Interviewer: The target is methyltransferase type 12 from Kineosporiaceae: MGDRSTDRTTTRTSLEERVAKERGRPRTSTVLWEGVQRLLADAAAAPGAGELTVVDLGGGTGGLAVRVAALGHRVVVVDPSPDALAALERRTVEAGLSDRVRALQGDATDLAAVLEPGRADVLLCHGVLEVVDDPRAALRAAHDALRPGGRLSLLVAQWPASVLARVLSGHLDQALHVLSDADHRWSGHDPLRRRFDRASATALAQGAGFTVTAVEGTRTFSDVVPSTRTESDADVELLRRLEALASTSPELLGLAGHLHLHATR

The starting nanobody, numbered sequentially along its chain, is: QLQLVESGGGLVQAGGSLRLSCTASGSVAAMGWFRQGPGKEREFVASIRWSGGPTYYADSVKGRFTISRDNAKNTLYLQMNSLKSEDTAVYYCAAHNADDDFIEWDHWGKGTRVTVSS

Predicted complex (target, then binder):
Amino acid sequence: MGDRSTDRTTTRTSLEERVAKERGRPRTSTVLWEGVQRLLADAAAAPGAGELTVVDLGGGTGGLAVRVAALGHRVVVVDPSPDALAALERRTVEAGLSDRVRALQGDATDLAAVLEPGRADVLLCHGVLEVVDDPRAALRAAHDALRPGGRLSLLVAQWPASVLARVLSGHLDQALHVLSDADHRWSGHDPLRRRFDRASATALAQGAGFTVTAVEGTRTFSDVVPSTRTESDADVELLRRLEALASTSPELLGLAGHLHLHATR
Amino acid sequence: QLQLVESGGGLVQAGGSLRLSCTASGSVAAMGWFRQGPGKEREFVASIRWSGGPTYYADSVKGRFTISRDNAKNTLYLQMNSLKSEDTAVYYCAAHNADDDFIEWDHWGKGTRVTVSS
Repeated sequence: MGDRSTDRTTTRTSLEERVAKERGRPRTSTVLWEGVQRLLADAAAAPGAGELTVVDLGGGTGGLAVRVAALGHRVVVVDPSPDALAALERRTVEAGLSDRVRALQGDATDLAAVLEPGRADVLLCHGVLEVVDDPRAALRAAHDALRPGGRLSLLVAQWPASVLARVLSGHLDQALHVLSDADHRWSGHDPLRRRFDRASATALAQGAGFTVTAVEGTRTFSDVVPSTRTESDADVELLRRLEALASTSPELLGLAGHLHLHATR
Repeated sequence: QLQLVESGGGLVQAGGSLRLSCTASGSVAAMGWFRQGPGKEREFVASIRWSGGPTYYADSVKGRFTISRDNAKNTLYLQMNSLKSEDTAVYYCAAHNADDDFIEWDHWGKGTRVTVSS
């Protein structure tokens, strides 16, 4: 007894799902969240720390911001979208965290316009550098928003994974274009303005004045595993273990859909 | 209600100097200067922690402008030297409230106009 009301998957769903997955939009994977928790714990271990001030740059509707605030930290979400910030505010009210989360409309390349420089303990920059006009300016703004010794969590889309995704979806011309294009876009319809690899992301962070302390891969397999293999608790746990092992594997890092960099100012 | 009142704007020739002041009516944790040129968005110029500590400057003014404070007068200063025509703007004072643990600029003055003639 099939449910025809959900048959939208046969018309546009596969392309739309792949486009959404490739936009670098942060969905908090287990590996990403564990990496963020480690970064927060390291920042909180400093003498006199405790409650951290966390800036969530381009944090959208606040899925990660609410989780960080639930740990007892103060979170300032800076996003250019009034609609995303309105959704964030509803979510923080529903979670009872309104006194720990602040929503500010702002430009990633000019954080000093809305935030006192040098005051953030941690800055989250997830899925931002792929879409902004000037990623160098955004990272310099992030650097200056952080206190000396403050920490950056940087998450960026990785182009080799995009090549594989285009091949697996049967778009060989788009896969070839990702390889040859200076910004590693797969077409003019690509929602991202650029993609990175380990070398380019590291160089960009270093050029902004950061010291990169770790590079991990996320979503190495999650976007290519058949959905029929993610239905049982056992399969979900196997996938989580695979993702955790892949996250620090030099041999598998280049296949990760995203790179998560830890850096210090 | 914290109030910020700027003064010291005026007309000055390129290469000249001007000193801006901003007096706060109550306690602040930090203060800063911003500016908005004709047809441009407001941009950061400089900031200082009120209890002492580091100063910050936009790259476009570094080496030419000096931010300072006088705690006894509750007054922020901006010494502007080697002025250029691109420094022409309305200059705004901003503050971070002493009672708030967040880091946003939450109080603003009405601004003082600086015009640099060539």

Designer: All structures and binding outcomes here are computed predictions, not measurements.

Interviewer: What does P to I at position 54 of the binder do?

Designer: It is expected to leave affinity about the same. Neither proline nor isoleucine makes a lasting target contact from this spot in CDR2, the second binding loop. The starting design remains our reference, the best candidate so far.

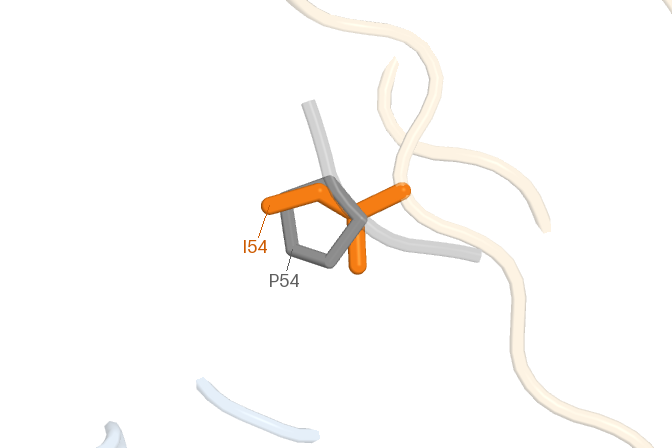
P to I at position 54, with the old side chain gray and the new one orange; target residues, otherwise blue, are too distant to appear. Each close-up shows one of several predicted models, with close polar atoms joined by dashes; the text follows the consensus of the predictions, so the two can differ.

Interviewer: And H to R at position 96, in CDR3?

Designer: That mutation is expected to enhance affinity, and this candidate becomes the reference. Histidine only grazes the target's E116, whereas arginine rests against it and forms a salt bridge. Its reach and positive charge seem to outweigh having the target's positive R119 nearby. The binder's R49 also trades its packing against R119 for a hydrogen bond to the backbone of target G118.

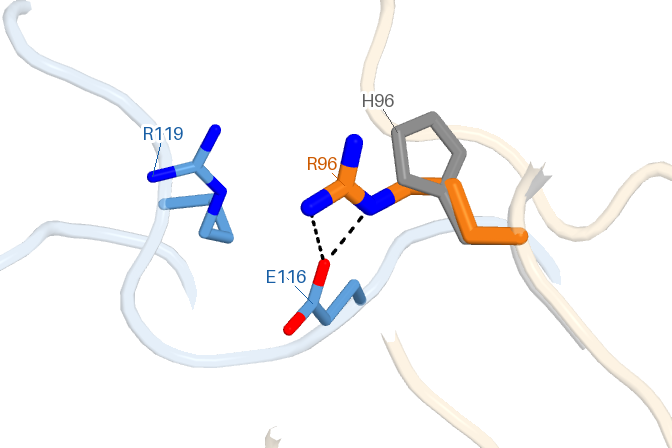
H to R at position 96, with target E116 and R119.

Interviewer: What about D to V at position 100?

Designer: It is expected to reduce affinity sharply, so we keep aspartate. D100 forms a salt bridge with the target's R102, which valine cannot do. That loss may contribute, but the candidate has no reliable predicted placement, leaving the cause uncertain.

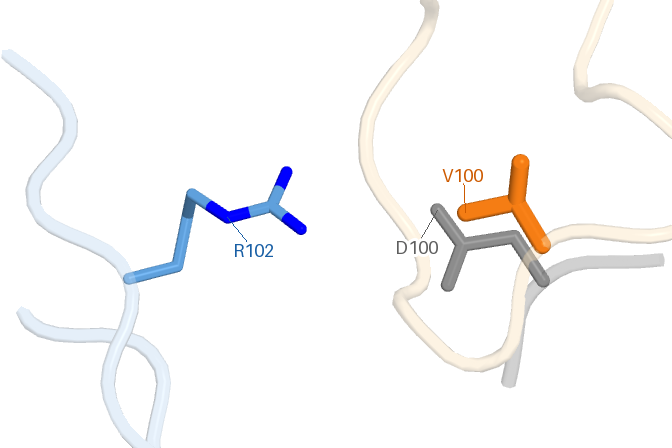
D to V at position 100, with target R102.

Interviewer: How does R to K at position 96 fare?

Designer: A large reduction in affinity is expected, and arginine stays. The reference has R96 packed and salt-bridged against the target's E116, while the lysine candidate cannot be positioned with confidence. Positive charge alone appears insufficient here.

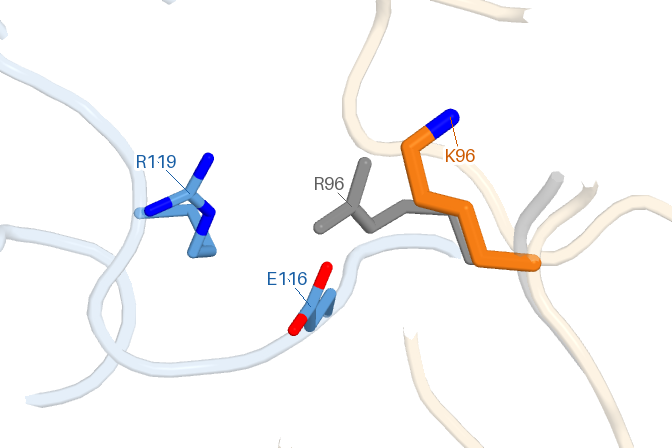
R to K at position 96, with target E116 and R119.

Interviewer: What happens with F to W at position 102, also in CDR3?

Designer: This is expected to enhance affinity greatly, giving us a new reference. Phenylalanine lies against the target's R74, V76, R100 and R102. Tryptophan keeps those contacts and reaches V101 too. Its broader ring probably covers more of this patch, where valines and arginine stems offer nonpolar surface.

Elsewhere, the backbone of binder F44 gains a hydrogen bond to target D110. The binder's D100 loses its salt bridge to target R102, so that bridge seems dispensable in this setting.

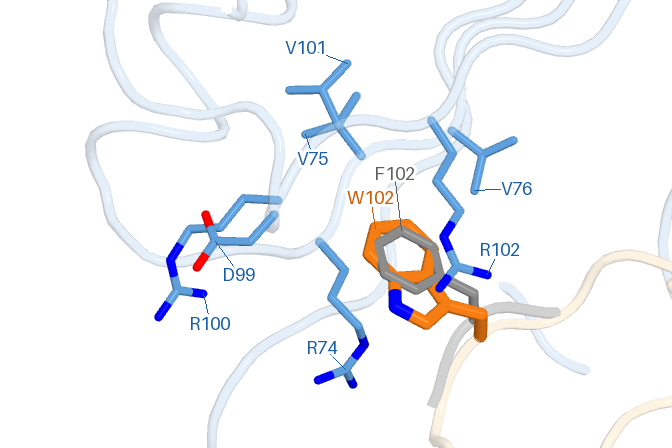
F to W at position 102, with target residues including R74, V76, R100, V101 and R102.

Interviewer: With that tryptophan in place, what does R to K at position 96 do?

Designer: Again it is expected to reduce affinity strongly, so the reference holds. This time the contacts are visible: lysine merely brushes the target's E116, without arginine's packing or salt bridge. Since histidine also made little contact, arginine's longer reach and broad, flat tip may be what this site needs.

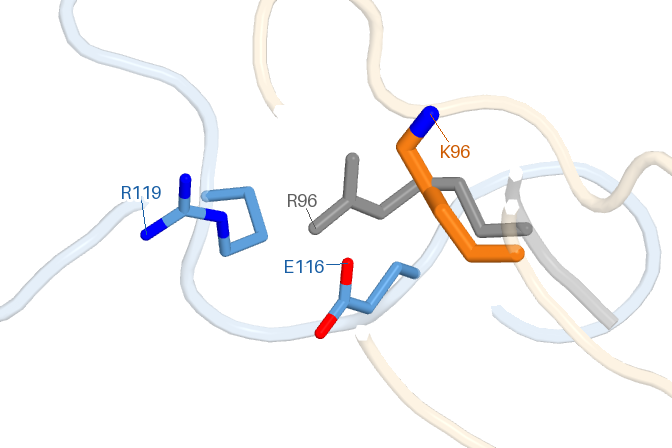
R to K at position 96, beside the target's E116 and R119.

Interviewer: Over in CDR2, what about R to F at position 49?

Designer: Expected affinity falls steeply, and the mutation is dropped. R49 forms a salt bridge with the target's E116, despite lying near its R119. Phenylalanine offers that carboxylate no polar partner, a plausible cause, though the new complex is too uncertain to read contacts from.

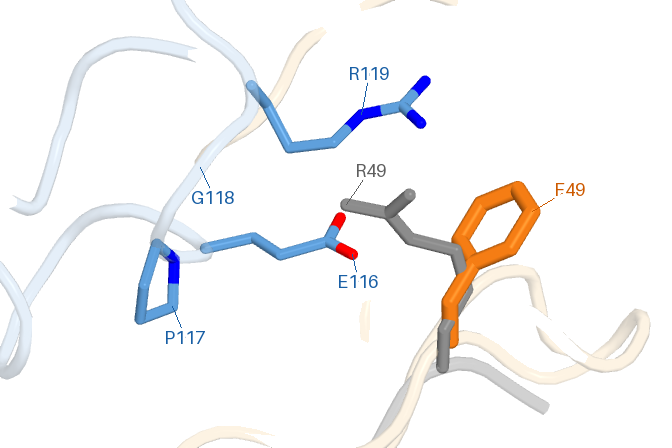
R to F at position 49, with target E116, P117, G118 and R119.

Interviewer: And R to H at position 49?

Designer: Little change in affinity is expected, so the reference keeps arginine. Histidine replaces the salt bridge with a hydrogen bond to the same target residue, E116, and the like-charge pairing with target R119 disappears. Those effects may roughly cancel, suggesting that a polar group can serve without a full charge.

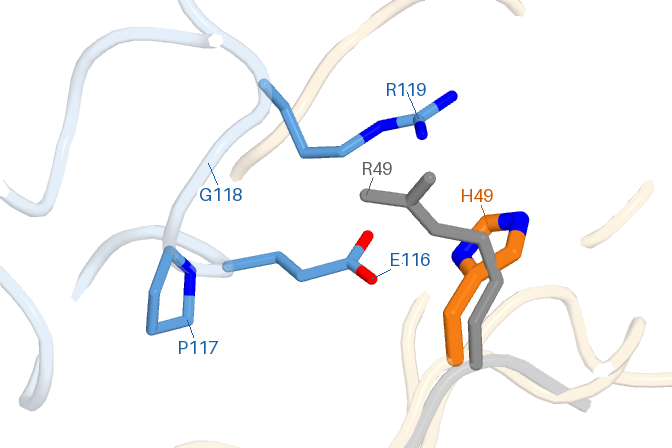
R to H at position 49, beside the target stretch from E116 to R119.

Interviewer: Back in CDR3, how does D to Y at position 101 compare?

Designer: Affinity is expected to stay roughly level, and the mutation is not carried forward. Aspartate both touches the target's R74 and forms a salt bridge with it. Tyrosine keeps the packing and hydrogen-bonds to target E51, while its backbone bonds to R74.

The binder's R49 now leans on target E116, and binder D100 pairs with target R119 but approaches the negative E116. Binder F44 loses its bond to target D110. The gains and losses appear to balance.

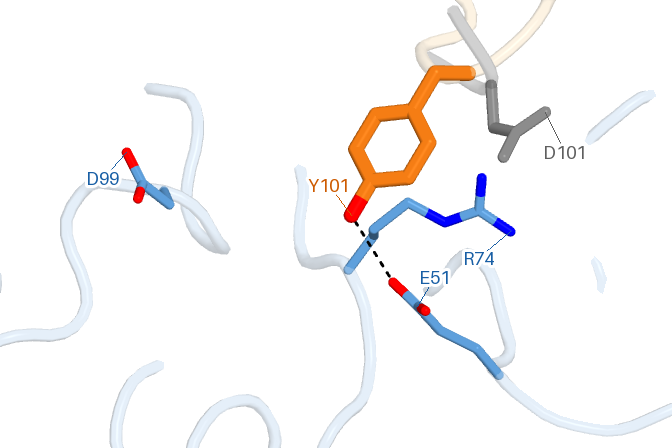
D to Y at position 101, with target E51, R74 and D99.

Interviewer: What does I to M at position 103 do?

Designer: It is expected to reduce affinity substantially, so isoleucine stays. I103 nestles among the target's T53, L115, R119 and A120, with a backbone-to-backbone hydrogen bond to E116. Methionine retains all of this and adds target V55, so the local contacts don't explain the result.

Elsewhere, binder F44 loses its bond to target D110, and binder E104 stops packing against target R102. Perhaps the stiffer, branched isoleucine holds the loop in a better shape.

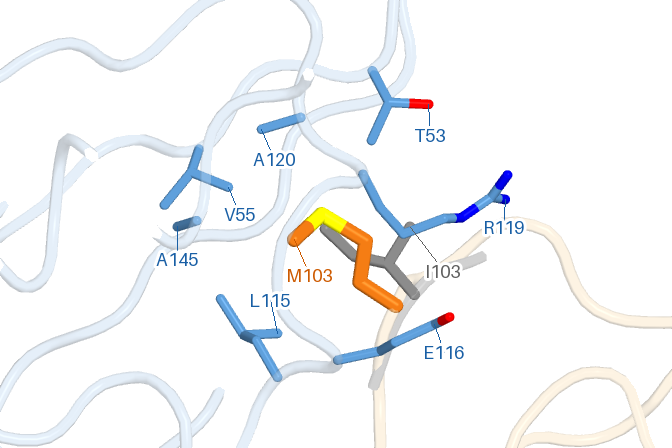
I to M at position 103, with target residues including T53, V55, L115, R119 and A120.

Interviewer: What about R to G at position 49?

Designer: Much lower affinity is expected, and the reference is unchanged. Glycine removes the side chain that bridges to the target's E116, and no trustworthy binding arrangement emerges. Taken together, arginine, histidine, phenylalanine and glycine suggest that this position needs a polar side chain able to reach the target.

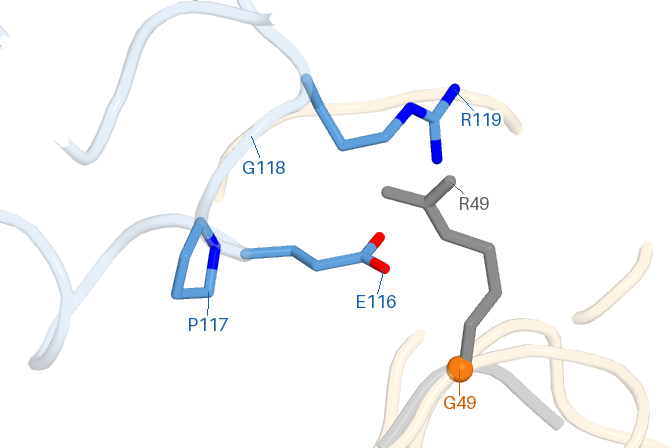
R to G at position 49, laid onto the earlier design's pose, with target E116, P117, G118 and R119.

Interviewer: How does E to I at position 104 fare?

Designer: Enhanced affinity is expected, and this candidate takes over as the reference. Glutamate lies against the target's R102 and L104 and forms a salt bridge with that arginine. Isoleucine gives up the bridge, keeps both packing contacts and adds target V76. The backbone of binder D101 also gains a hydrogen bond to target T53. With valine and leucine as neighbours, a hydrophobic side chain is probably worth more than the charge pair.

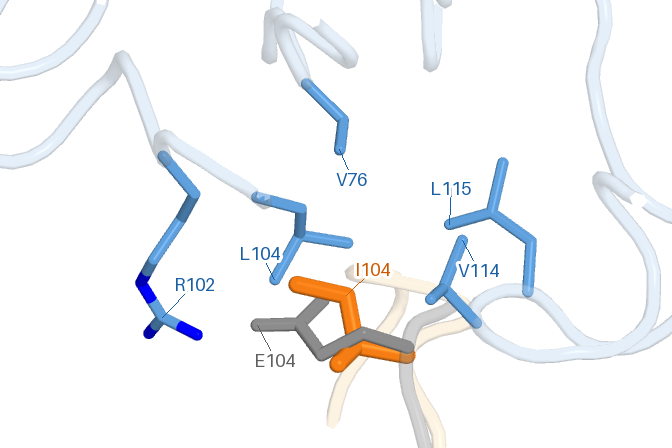
E to I at position 104, with target V76, R102, L104, V114 and L115.

Interviewer: And G to D at position 52?

Designer: No appreciable shift in affinity is expected, so glycine remains. Neither residue engages the target consistently from this part of CDR2, which presumably leaves the added charge little to act on.

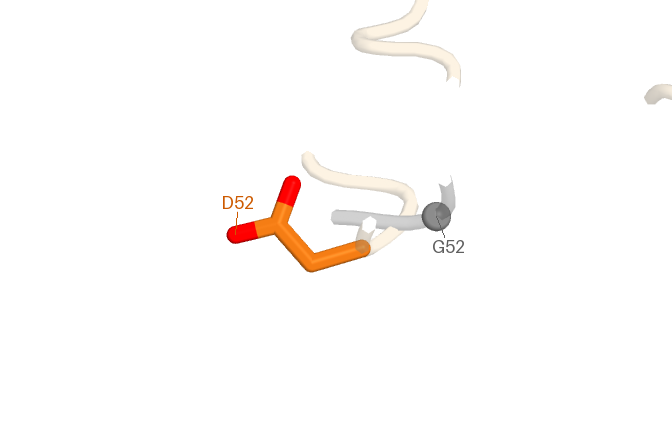
G to D at position 52, with no target residue near enough to show.

Interviewer: What happens with W to I at position 105, in CDR3?

Designer: That is expected to reduce affinity severely, and we retain tryptophan. W105 lies along the target's V114, L115 and E116. It hydrogen-bonds to the target backbone at A112 and L115, while its own backbone pairs with that of V114. The isoleucine candidate cannot be placed reliably, but losing both the broad ring and its hydrogen-bond donor is a likely cause.

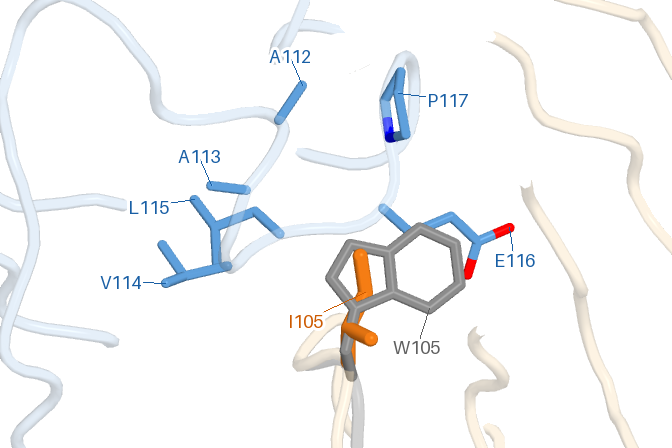
W to I at position 105, with the target stretch from A112 to P117.

Interviewer: What about I to K at position 103?

Designer: Here the expectation is a large loss of affinity, so the reference stands. Lysine keeps the backbone bond to the target's E116 and still touches T53 and R119, but loses isoleucine's contacts with target L115 and A120. It also brings a positive charge beside R119, probably a poor match for this partly nonpolar pocket. In addition, binder D101 loses its salt bridge to target R74, and binder I104 no longer rests on target R102.

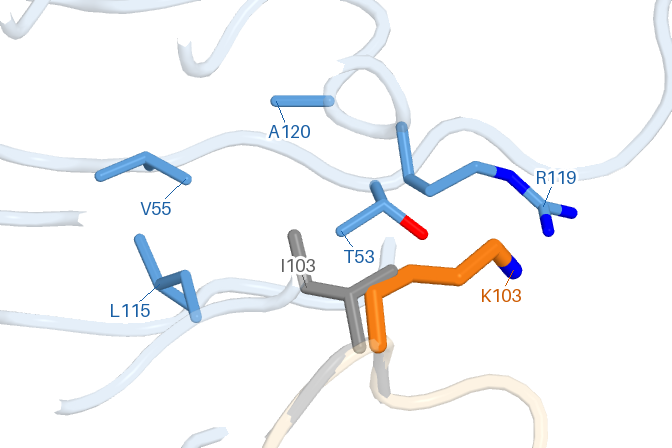
I to K at position 103, with target T53, V55, L115, R119 and A120.

Interviewer: Which candidate is best overall?

Designer: The one combining H to R at position 96, F to W at position 102 and E to I at position 104. Together they are expected to enhance affinity greatly over the start, and the interface is predicted with confidence.

Its sequence is: QLQLVESGGGLVQAGGSLRLSCTASGSVAAMGWFRQGPGKEREFVASIRWSGGPTYYADSVKGRFTISRDNAKNTLYLQMNSLKSEDTAVYYCAARNADDDWIIWDHWGKGTRVTVSS

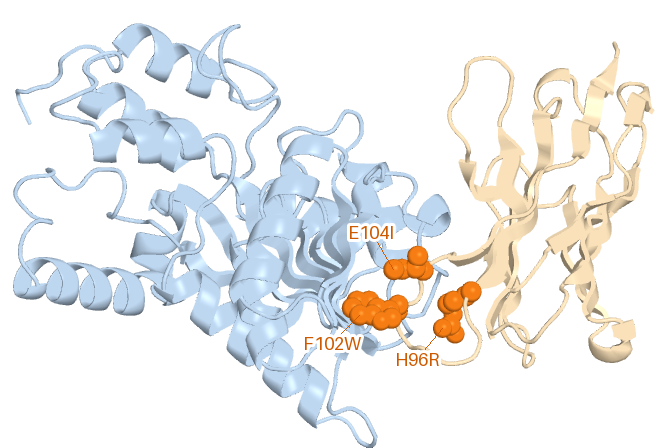
The whole final complex, with the target pale blue, the binder pale orange and the side chains that differ from the start as orange spheres.

Interviewer: So what does this target want from a binder?

Designer: The predictions favor a hydrophobic run in CDR3. W102 covers the target patch around R74 and V76, I103 fits between target T53 and L115, I104 meets target V76 and L104, and W105 follows the target from V114 to E116. Backbone hydrogen bonds from binder positions 103 and 105 secure that run, while framework residues F34, F44 and Y56 add packing nearby.

Around it, they favor polar residues: arginine at 96 to pair with target E116, aspartate over valine at 100, and arginine or histidine at 49. The reasons for the last two are less certain, since neither D100 nor R49 keeps its salt bridge in the final model. Positions 52, 54 and 101 tolerate the mutations tried, without clear gain.

The predictions argue against phenylalanine or glycine at 49, lysine at 103 and isoleucine at 105. They also disfavor two seemingly conservative choices, lysine at 96 and methionine at 103, which suggests that these sites need a particular shape as well as suitable chemistry.